# Reshaping a nanobody against an MGMT family protein

Target, an MGMT family protein from Glycomycetaceae: MQEHEWSEQVEEVLNRLPEGTWTSYGELAELVGTGPRQVARFLAQGYGVANAFRVLRSNGTVSDGFRWSNPTYPDVHDALRCAGIRLSTNRVADSAQRLDAEELRELLKPDFEAHS

Starting nanobody (VHH): QVQLVESGGGSVQAGGSLRLSCAASGVTFSIIRMGWFRQAPGKQREFVAAIRLRIKFPYYADSVKGRFTITRDNAKNTMYLQMDSLKPEDTAVYYCNARELSDDGDREDYWGQGTQVTVSS

Backbone model:
Amino acid sequence: MQEHEWSEQVEEVLNRLPEGTWTSYGELAELVGTGPRQVARFLAQGYGVANAFRVLRSNGTVSDGFRWSNPTYPDVHDALRCAGIRLSTNRVADSAQRLDAEELRELLKPDFEAHS
Amino acid sequence: QVQLVESGGGSVQAGGSLRLSCAASGVTFSIIRMGWFRQAPGKQREFVAAIRLRIKFPYYADSVKGRFTITRDNAKNTMYLQMDSLKPEDTAVYYCNARELSDDGDREDYWGQGTQVTVSS
């Protein structure tokens, strides 16, 4: 429905991501009831959303359209490794570290106890 | 092949406690999550609790949150469900579950045979 309602949920869930985890545009879209393209557009606008670089394509690759809001930031693959995400030699993130929409919904619950 | 064997079920009065165990064999790196589901007579199987094997991320159904605790002993390949403050509504067959993530991203679930929990008022 309104972009600002679901955009706040996206920001909150990404702020709560456990260390060494990533998710996809599709999983976020399912969580908040919008489309993956809408999520990608929101994140690409550079509002400084925490952990936006940890949102990948469902196959574990960085989106071709990904851009840092600040051009002095490191190569995104180095940032992913620093966040504890394992990457294959082909730069594919480990699918065992992906959170799905069901798990993302748990992060949004008001009484969730985040431990990393 | 993954095999799951539940134990620790039984009968208890309301307000009591039980601890379920799930012994797992054949667990490979592709198993990413283990959990508990339950099914009361005439009802659909419902989620109870889950834990990721290589990430610290336990989570619970709302109906059991604060009363049940899921843990895992990696050395024994055993998962536990501590059930406190039990209510008659918790009466069900409890199933252990393990979820495998295949190379192509498909998910496959393995199930134990179940253990009966009965809570009398």

The target site combines an acidic stretch (Asp100, Glu103, Glu106), a short helix (Ser95 to Gln97) and nonpolar side chains such as Leu99 and Phe112. The binder meets it mainly with its CDR2 loop, alongside CDR1 and CDR3.

All structures and outcomes here come from prediction, not measurement. Numbering is sequential along each chain, with no antibody scheme. Each round is compared with the running best, initially the starting design. Changed residues are the binder's, and the residues they contact are the target's.

## Round 1: Phe57→Ile and Leu101→Gly

Problem: Phe57 in CDR2 rests against the target's Leu99, Glu103, Leu107 and Phe112, while Leu101 in CDR3 touches Ser95. What happens when both shrink?

Solution: The modelled interaction gets weaker, with no reliable placement of the binder. Both changes remove nonpolar surface, which probably loosens the fit.

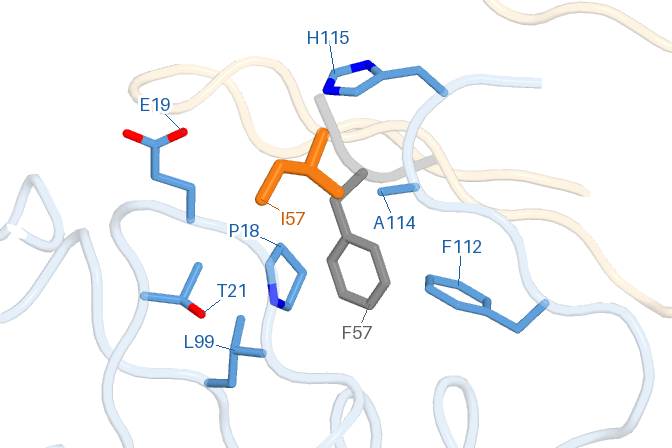
Phe57→Ile near target Leu99 and Phe112, with the old side chain gray, the new one orange and target residues blue. Each close-up shows one of several predicted models, with close polar atoms joined by dashes; a bond that most other predictions lack is treated as absent in the text.

## Round 2: Ile55→Ser and Tyr59→Lys

Problem: In CDR2, Ile55 touches Thr21, and Tyr59 lies against Glu103 and Glu106. Do a small polar residue and a positive charge suit these spots?

Solution: Predicted binding is reduced, and the pose is uncertain. Lysine could pair with the glutamates, but that may not repay the lost ring and isoleucine packing.

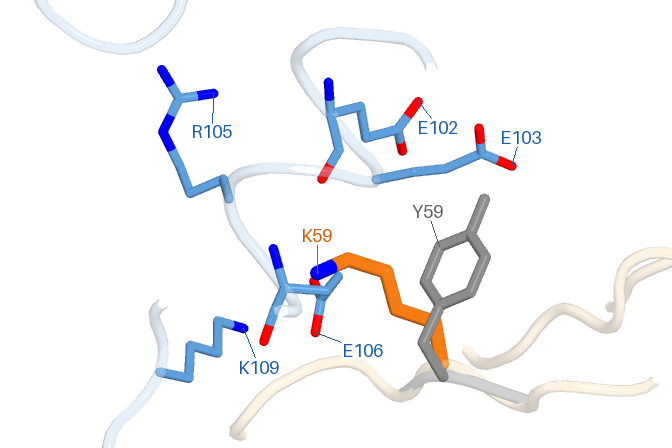
Tyr59→Lys, overlaid on the earlier pose, near target Glu103 and Glu106.

## Round 3: Tyr59→Phe and Arg107→Phe

Problem: Tyr59 sits against two glutamates, and Arg107 in CDR3 forms a salt bridge with Asp100. Can phenylalanine serve in both places?

Solution: This is a poorer predicted binder, without a dependable pose. Losing a hydroxyl and a positive charge plausibly leaves the target's acidic groups short of partners.

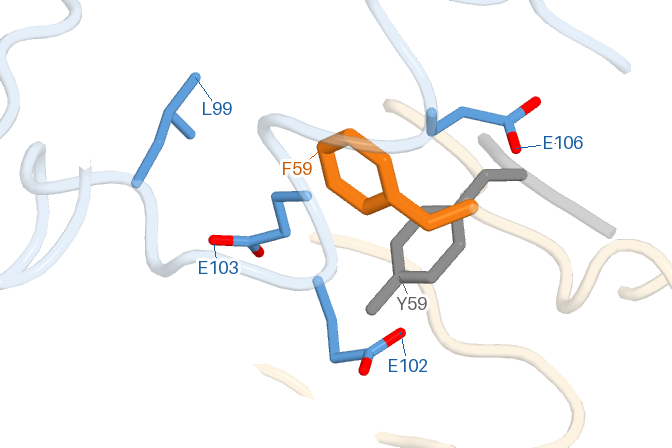
Tyr59→Phe near target Glu103 and Glu106.

## Round 4: Arg33→Thr and Tyr59→Phe

Problem: Arg33 in CDR1 pairs with Asp100 and Glu103. What if it becomes threonine while Tyr59, beside Glu103 and Glu106, loses its hydroxyl?

Solution: The variant is predicted to bind more weakly and cannot be placed with confidence. Threonine is short and neutral, so it cannot keep the salt bridges, though either change could be responsible.

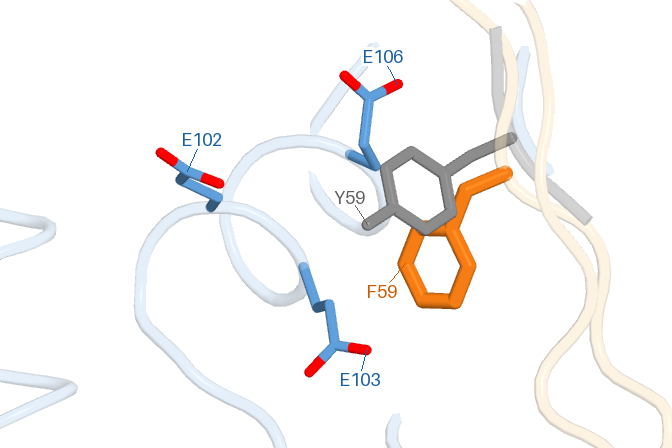
Tyr59→Phe beside target Glu102, Glu103 and Glu106.

## Round 5: Pro58→Ile and Glu108→Tyr

Problem: Pro58 in CDR2 only grazes Phe112, and Glu108 in CDR3 has no lasting target contact. What do changes at these margins do?

Solution: Predicted binding is improved, and both changes enter the running best. Ile58 still just grazes Phe112, and Tyr108 finds no steady partner. However, binder Ile55 now reaches Gln97, and binder Phe57 reaches Pro18. Removing proline may let CDR2 settle differently, and removing a negative charge may suit an acidic target.

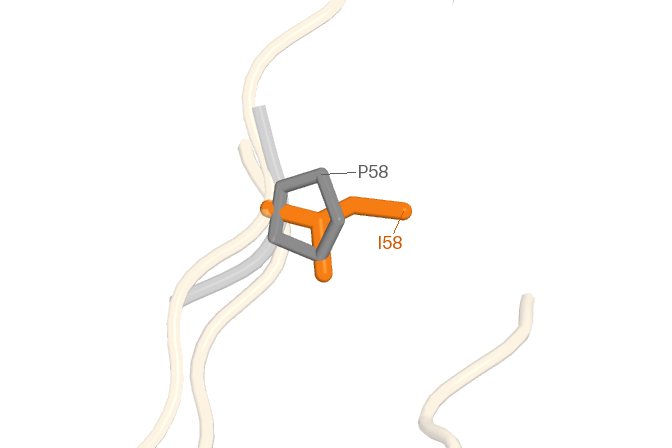
Pro58→Ile, with no target residue close enough to draw.

## Round 6: Arg52→Gln and Leu101→Gln

Problem: Arg52 in CDR2 hydrogen-bonds to the backbone of Ala96 and Arg98 and forms a salt bridge with Glu103. Binder Leu101 touches Ser95. Can glutamine replace both?

Solution: The modelled interaction gets much weaker, and no convincing pose emerges. Glutamine can donate hydrogen bonds but lacks arginine's reach and charge, so it probably cannot hold that network together. The loss of leucine may also contribute.

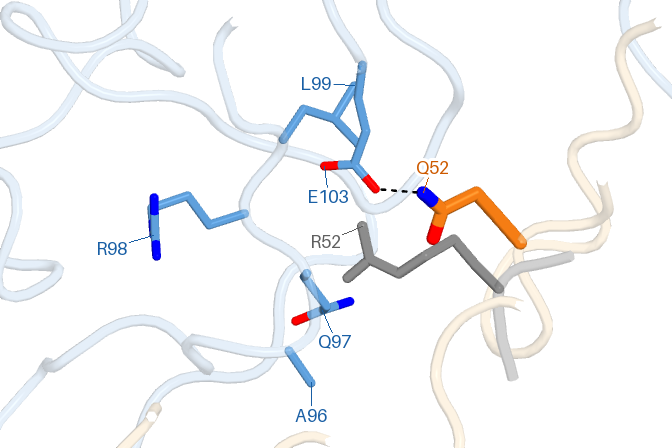
Arg52→Gln near target Ala96, Arg98 and Glu103.

## Round 7: Phe57→Thr and Tyr59→Asn

Problem: Phe57 contacts the target's Pro18, Leu99, Glu103, Leu107 and Phe112, and Tyr59 lies against Glu103 and Glu106. How do small polar replacements fare?

Solution: Predicted binding is sharply reduced, leaving the placement uncertain. Neither replacement offers a ring's broad face, so much of CDR2's packing probably disappears.

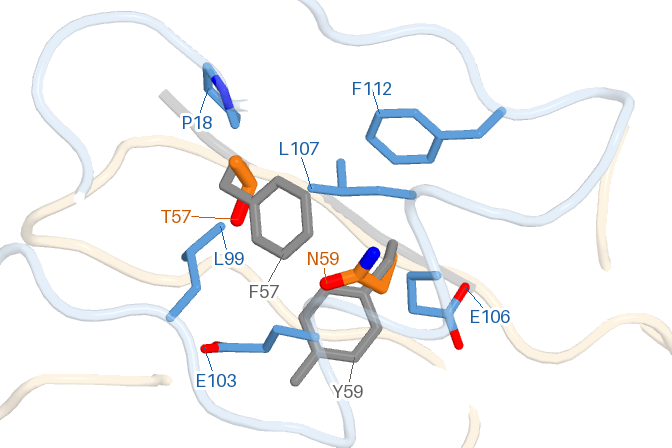
Phe57→Thr and Tyr59→Asn, overlaid on the earlier pose, near target Leu99, Glu106 and Phe112.

## Round 8: Ile55→Val and Asp103→Glu

Problem: Ile55 touches Thr21 and Gln97, while binder Asp103 in CDR3 has no steady partner. What follows from shortening one and lengthening the other?

Solution: The result is a better predicted binder and becomes the running best. Val55 keeps both contacts, binder Glu103 stays unengaged, and binder Lys56 loses a contact with Ser116. These contacts do not explain the gain.

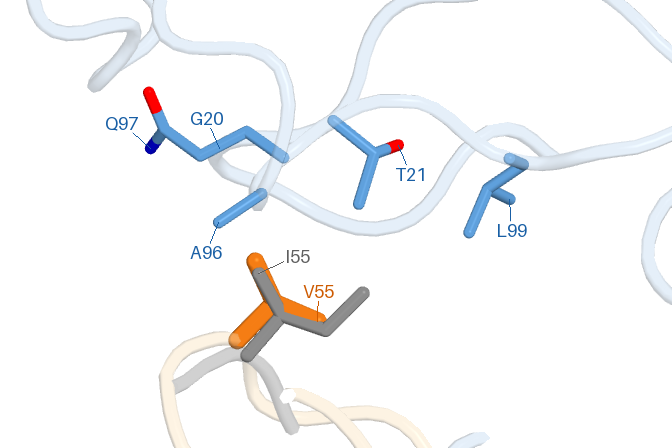
Ile55→Val near target Thr21 and Gln97.

## Round 9: Val55→Pro and Ser102→Leu

Problem: Val55 sits against Thr21 and Gln97, and Ser102 in CDR3 makes no regular target contact. How do proline and leucine fit?

Solution: This variant is predicted to bind more tightly, so both changes are carried forward. Pro55 keeps valine's partners, and Leu102 has no steady one.

Elsewhere, binder Arg33 gains a salt bridge with Glu106, which framework Phe47 now also touches. Binder Phe57 trades the target's Leu99 and Glu103 for Thr21, and framework Asp62 loses its salt bridge with Lys109. Proline may stiffen CDR2 in a favorable shape, but its effect cannot be separated from leucine's.

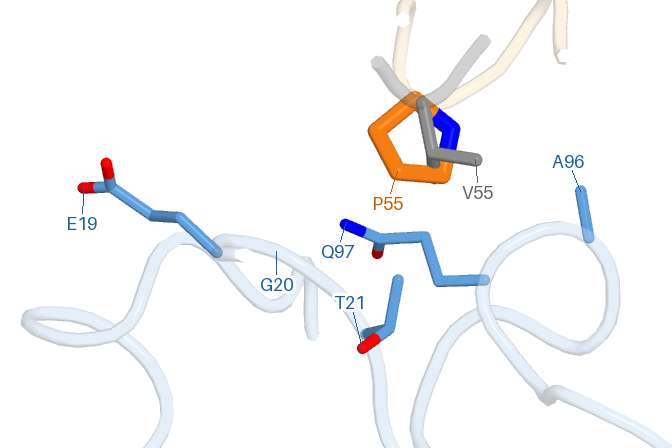
Val55→Pro near target Thr21 and Gln97.

## Round 10: Arg33→Thr and Tyr59→Leu

Problem: Arg33 pairs with Glu106. Tyr59 now hydrogen-bonds to the target's Glu103 and Glu106 and leans against Glu106 and Phe112. Can threonine and leucine stand in?

Solution: The modelled interaction gets far weaker, with no trustworthy pose. Glu106 would lose both a counter-charge and a hydrogen-bond donor, a likely cause.

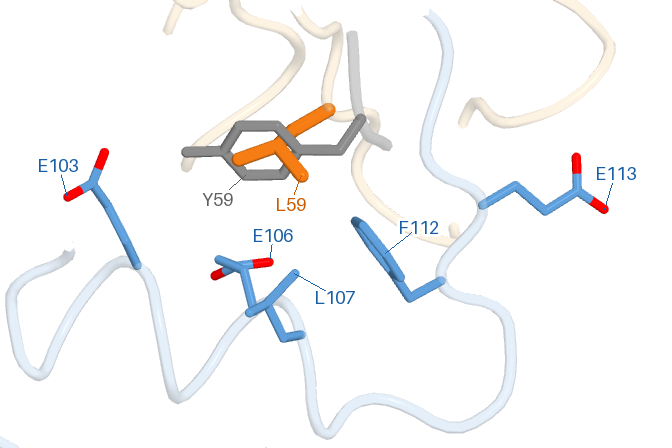
Tyr59→Leu near target Glu103, Glu106 and Phe112.

## Round 11: Arg54→Leu and Tyr59→Trp

Problem: Arg54 in CDR2 touches Ala96 but lies near the like-charged Arg86. Tyr59 hydrogen-bonds to two glutamates and contacts Phe112. What do a neutral residue and a larger ring bring?

Solution: This is a much poorer predicted binder, and its position is unresolved. Leucine should remove any repulsion, but tryptophan is bulkier than tyrosine and holds its donor elsewhere, possibly missing the glutamates.

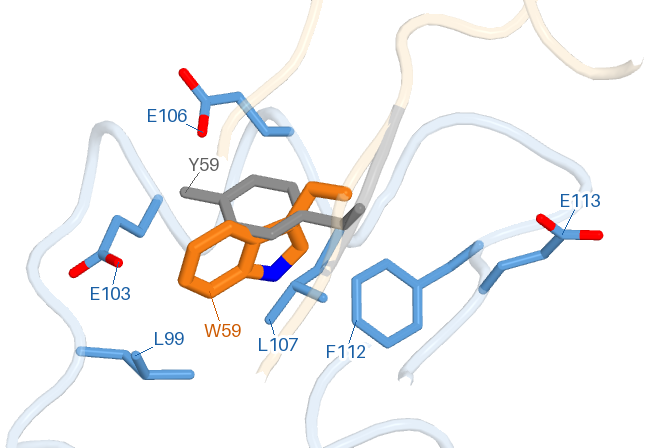
Tyr59→Trp, overlaid on the earlier pose, near target Glu103, Glu106 and Phe112.

## Round 12: Arg54→Ile and Ile58→Leu

Problem: Arg54 sits by Ala96 and Arg86, and Ile58 brushes Glu113. What happens with isoleucine and leucine there?

Solution: Predicted binding is essentially unchanged, and the running best stays. Ile54 keeps the Ala96 contact without the like-charge pairing, Leu58 has no steady partner, and binder Pro55 reaches Gly20. Arginine seems dispensable at 54, which casts suspicion on tryptophan in round 11.

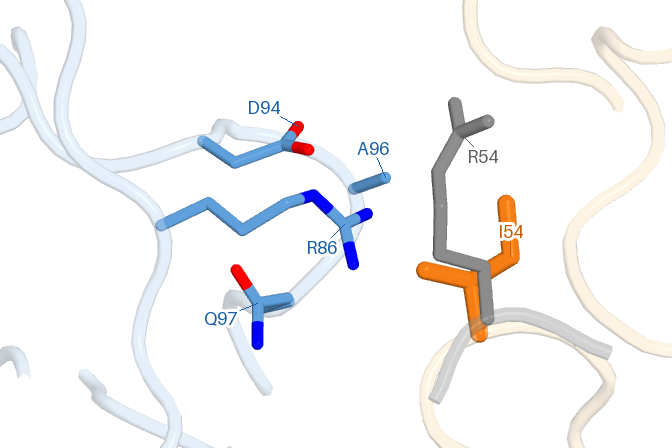
Arg54→Ile near target Arg86 and Ala96.

## Round 13: Ile58→Pro and Arg107→Ser

Problem: Ile58 skims Glu113. Binder Arg107 pairs with Asp100 and hydrogen-bonds to the backbone of Ser95 and Arg98, despite the latter's like charge. What do proline and serine do?

Solution: The variant is predicted to bind much more weakly and has no reliable pose. Serine is probably too short for arginine's network, and restoring Pro58 may also undo round 5's gain.

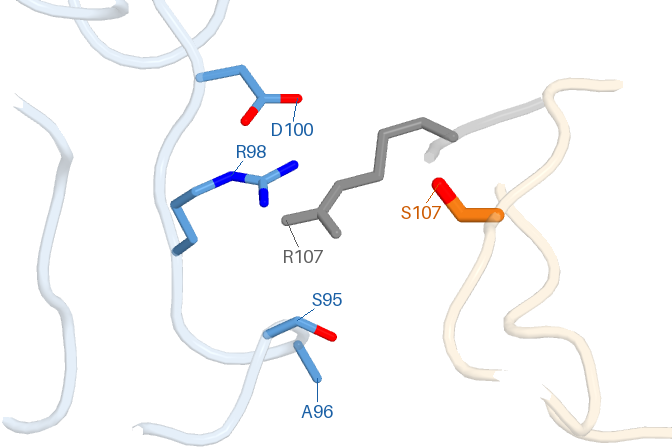
Arg107→Ser, overlaid on the earlier pose, near target Ser95, Arg98 and Asp100.

## Round 14: Ile58→His and Gly105→Leu

Problem: Ile58 lightly touches Glu113, and the backbone of Gly105 in CDR3 hydrogen-bonds to Arg98. Is there room for histidine and leucine?

Solution: Predicted binding is greatly reduced, although a pose remains. His58 grazes Glu113 and His115, while Leu105 touches Ser95 but loses the hydrogen bond. Binder Pro55 gains Gly20, binder Asp62 touches Lys109, and binder Arg54 leaves Ala96. Glycine may allow a backbone shape that leucine cannot adopt, though histidine could share the blame.

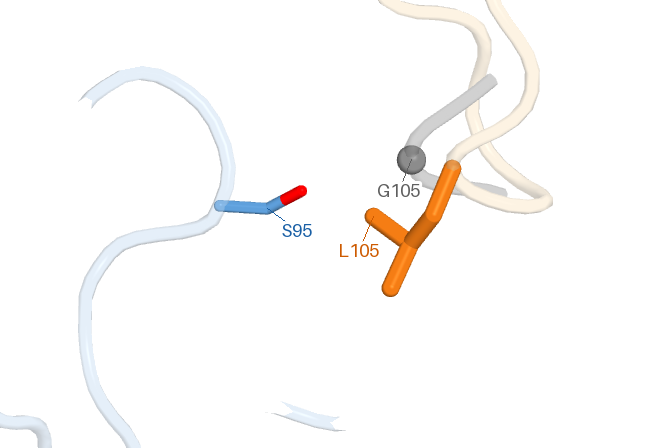
Gly105→Leu near target Ser95.

## Round 15: Pro55→Tyr and Leu101→Tyr

Problem: Pro55 nestles against Thr21 and Gln97, and binder Leu101 against Ser95 and Ala96. How does tyrosine fare at both?

Solution: The modelled interaction gets much weaker, and the placement becomes doubtful. Large rings may crowd the short target helix that both positions touch.

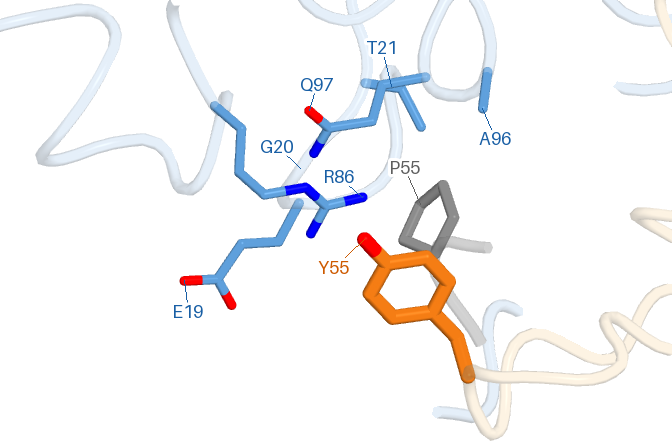
Pro55→Tyr, overlaid on the earlier pose, near target Thr21 and Gln97.

## Round 16: Ile58→Leu and Tyr59→Asp

Problem: Ile58 brushes Glu113, while Tyr59 engages the target's Glu103, Glu106 and Phe112. What do leucine and aspartate offer?

Solution: A far poorer predicted binder results, with no dependable pose. Leu58 was tolerated in round 12, so aspartate is the likelier cause, putting a negative charge beside two glutamates.

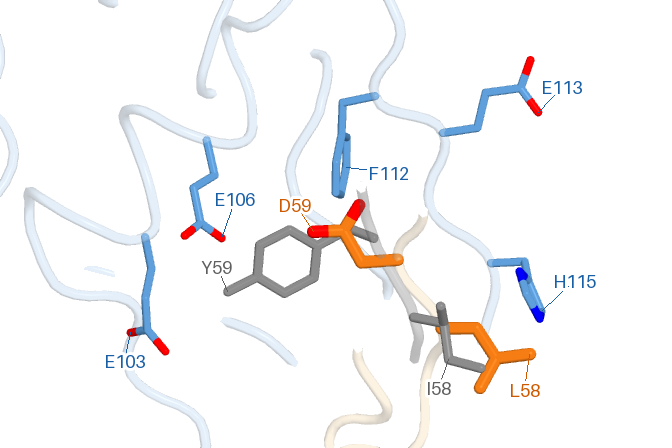
Tyr59→Asp and Ile58→Leu near target Glu103, Glu106 and Glu113.

## Round 17: Arg99→Val and Arg107→Trp

Problem: In CDR3, Arg99 pairs with the target's Glu102, and Arg107 holds Asp100 and the backbone of Ser95 and Arg98. Can uncharged side chains take over?

Solution: Predicted binding is severely reduced, and no clear pose is found. Neither replacement can form a salt bridge, which probably leaves CDR3 poorly anchored.

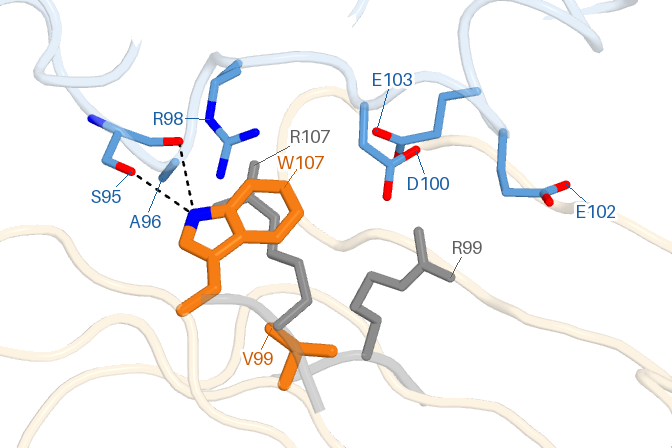
Arg107→Trp and Arg99→Val near target Asp100 and Glu102.

## What this target wants

The best design overall comes from round 9: QVQLVESGGGSVQAGGSLRLSCAASGVTFSIIRMGWFRQAPGKQREFVAAIRLRPKFIYYADSVKGRFTITRDNAKNTMYLQMDSLKPEDTAVYYCNARELLEDGDRYDYWGQGTQVTVSS

It carries Ile55→Pro, Pro58→Ile, Ser102→Leu, Asp103→Glu and Glu108→Tyr. It is a far better predicted binder than the start, with moderate confidence in its interface.

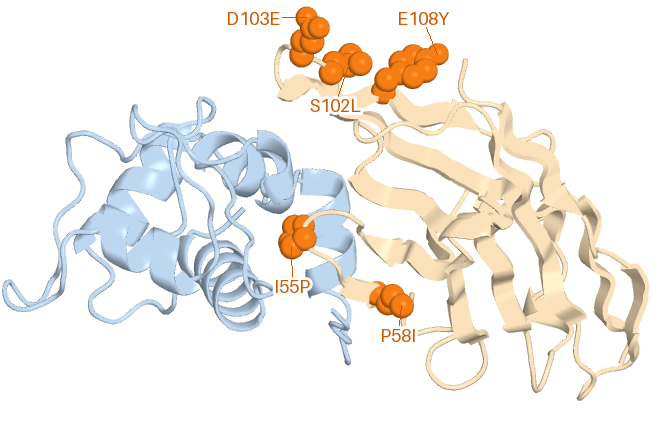
The final complex, with the target pale blue, the binder pale orange and side chains that differ from the start as orange spheres.

Because changes came in pairs, preferences at single positions are inferences. The predictions favor arginines facing the acidic stretch: binder Arg33 with target Glu106, Arg52 with Glu103, Arg99 with Glu102 and Arg107 with Asp100. Arg52 and Arg107 also grip the target's backbone.

They favor tyrosine at binder position 59, combining a ring for packing with a hydroxyl for the glutamates. Every variant replacing it is a poorer predicted binder. They also favor phenylalanine at 57, a compact nonpolar residue at 55, leucine at 101 and glycine at 105. Position 54 appears more tolerant.

The predictions argue against removing the four anchoring arginines, shrinking the CDR2 rings, placing negative charge at binder position 59, or adding bulk at 55, 101 and 105.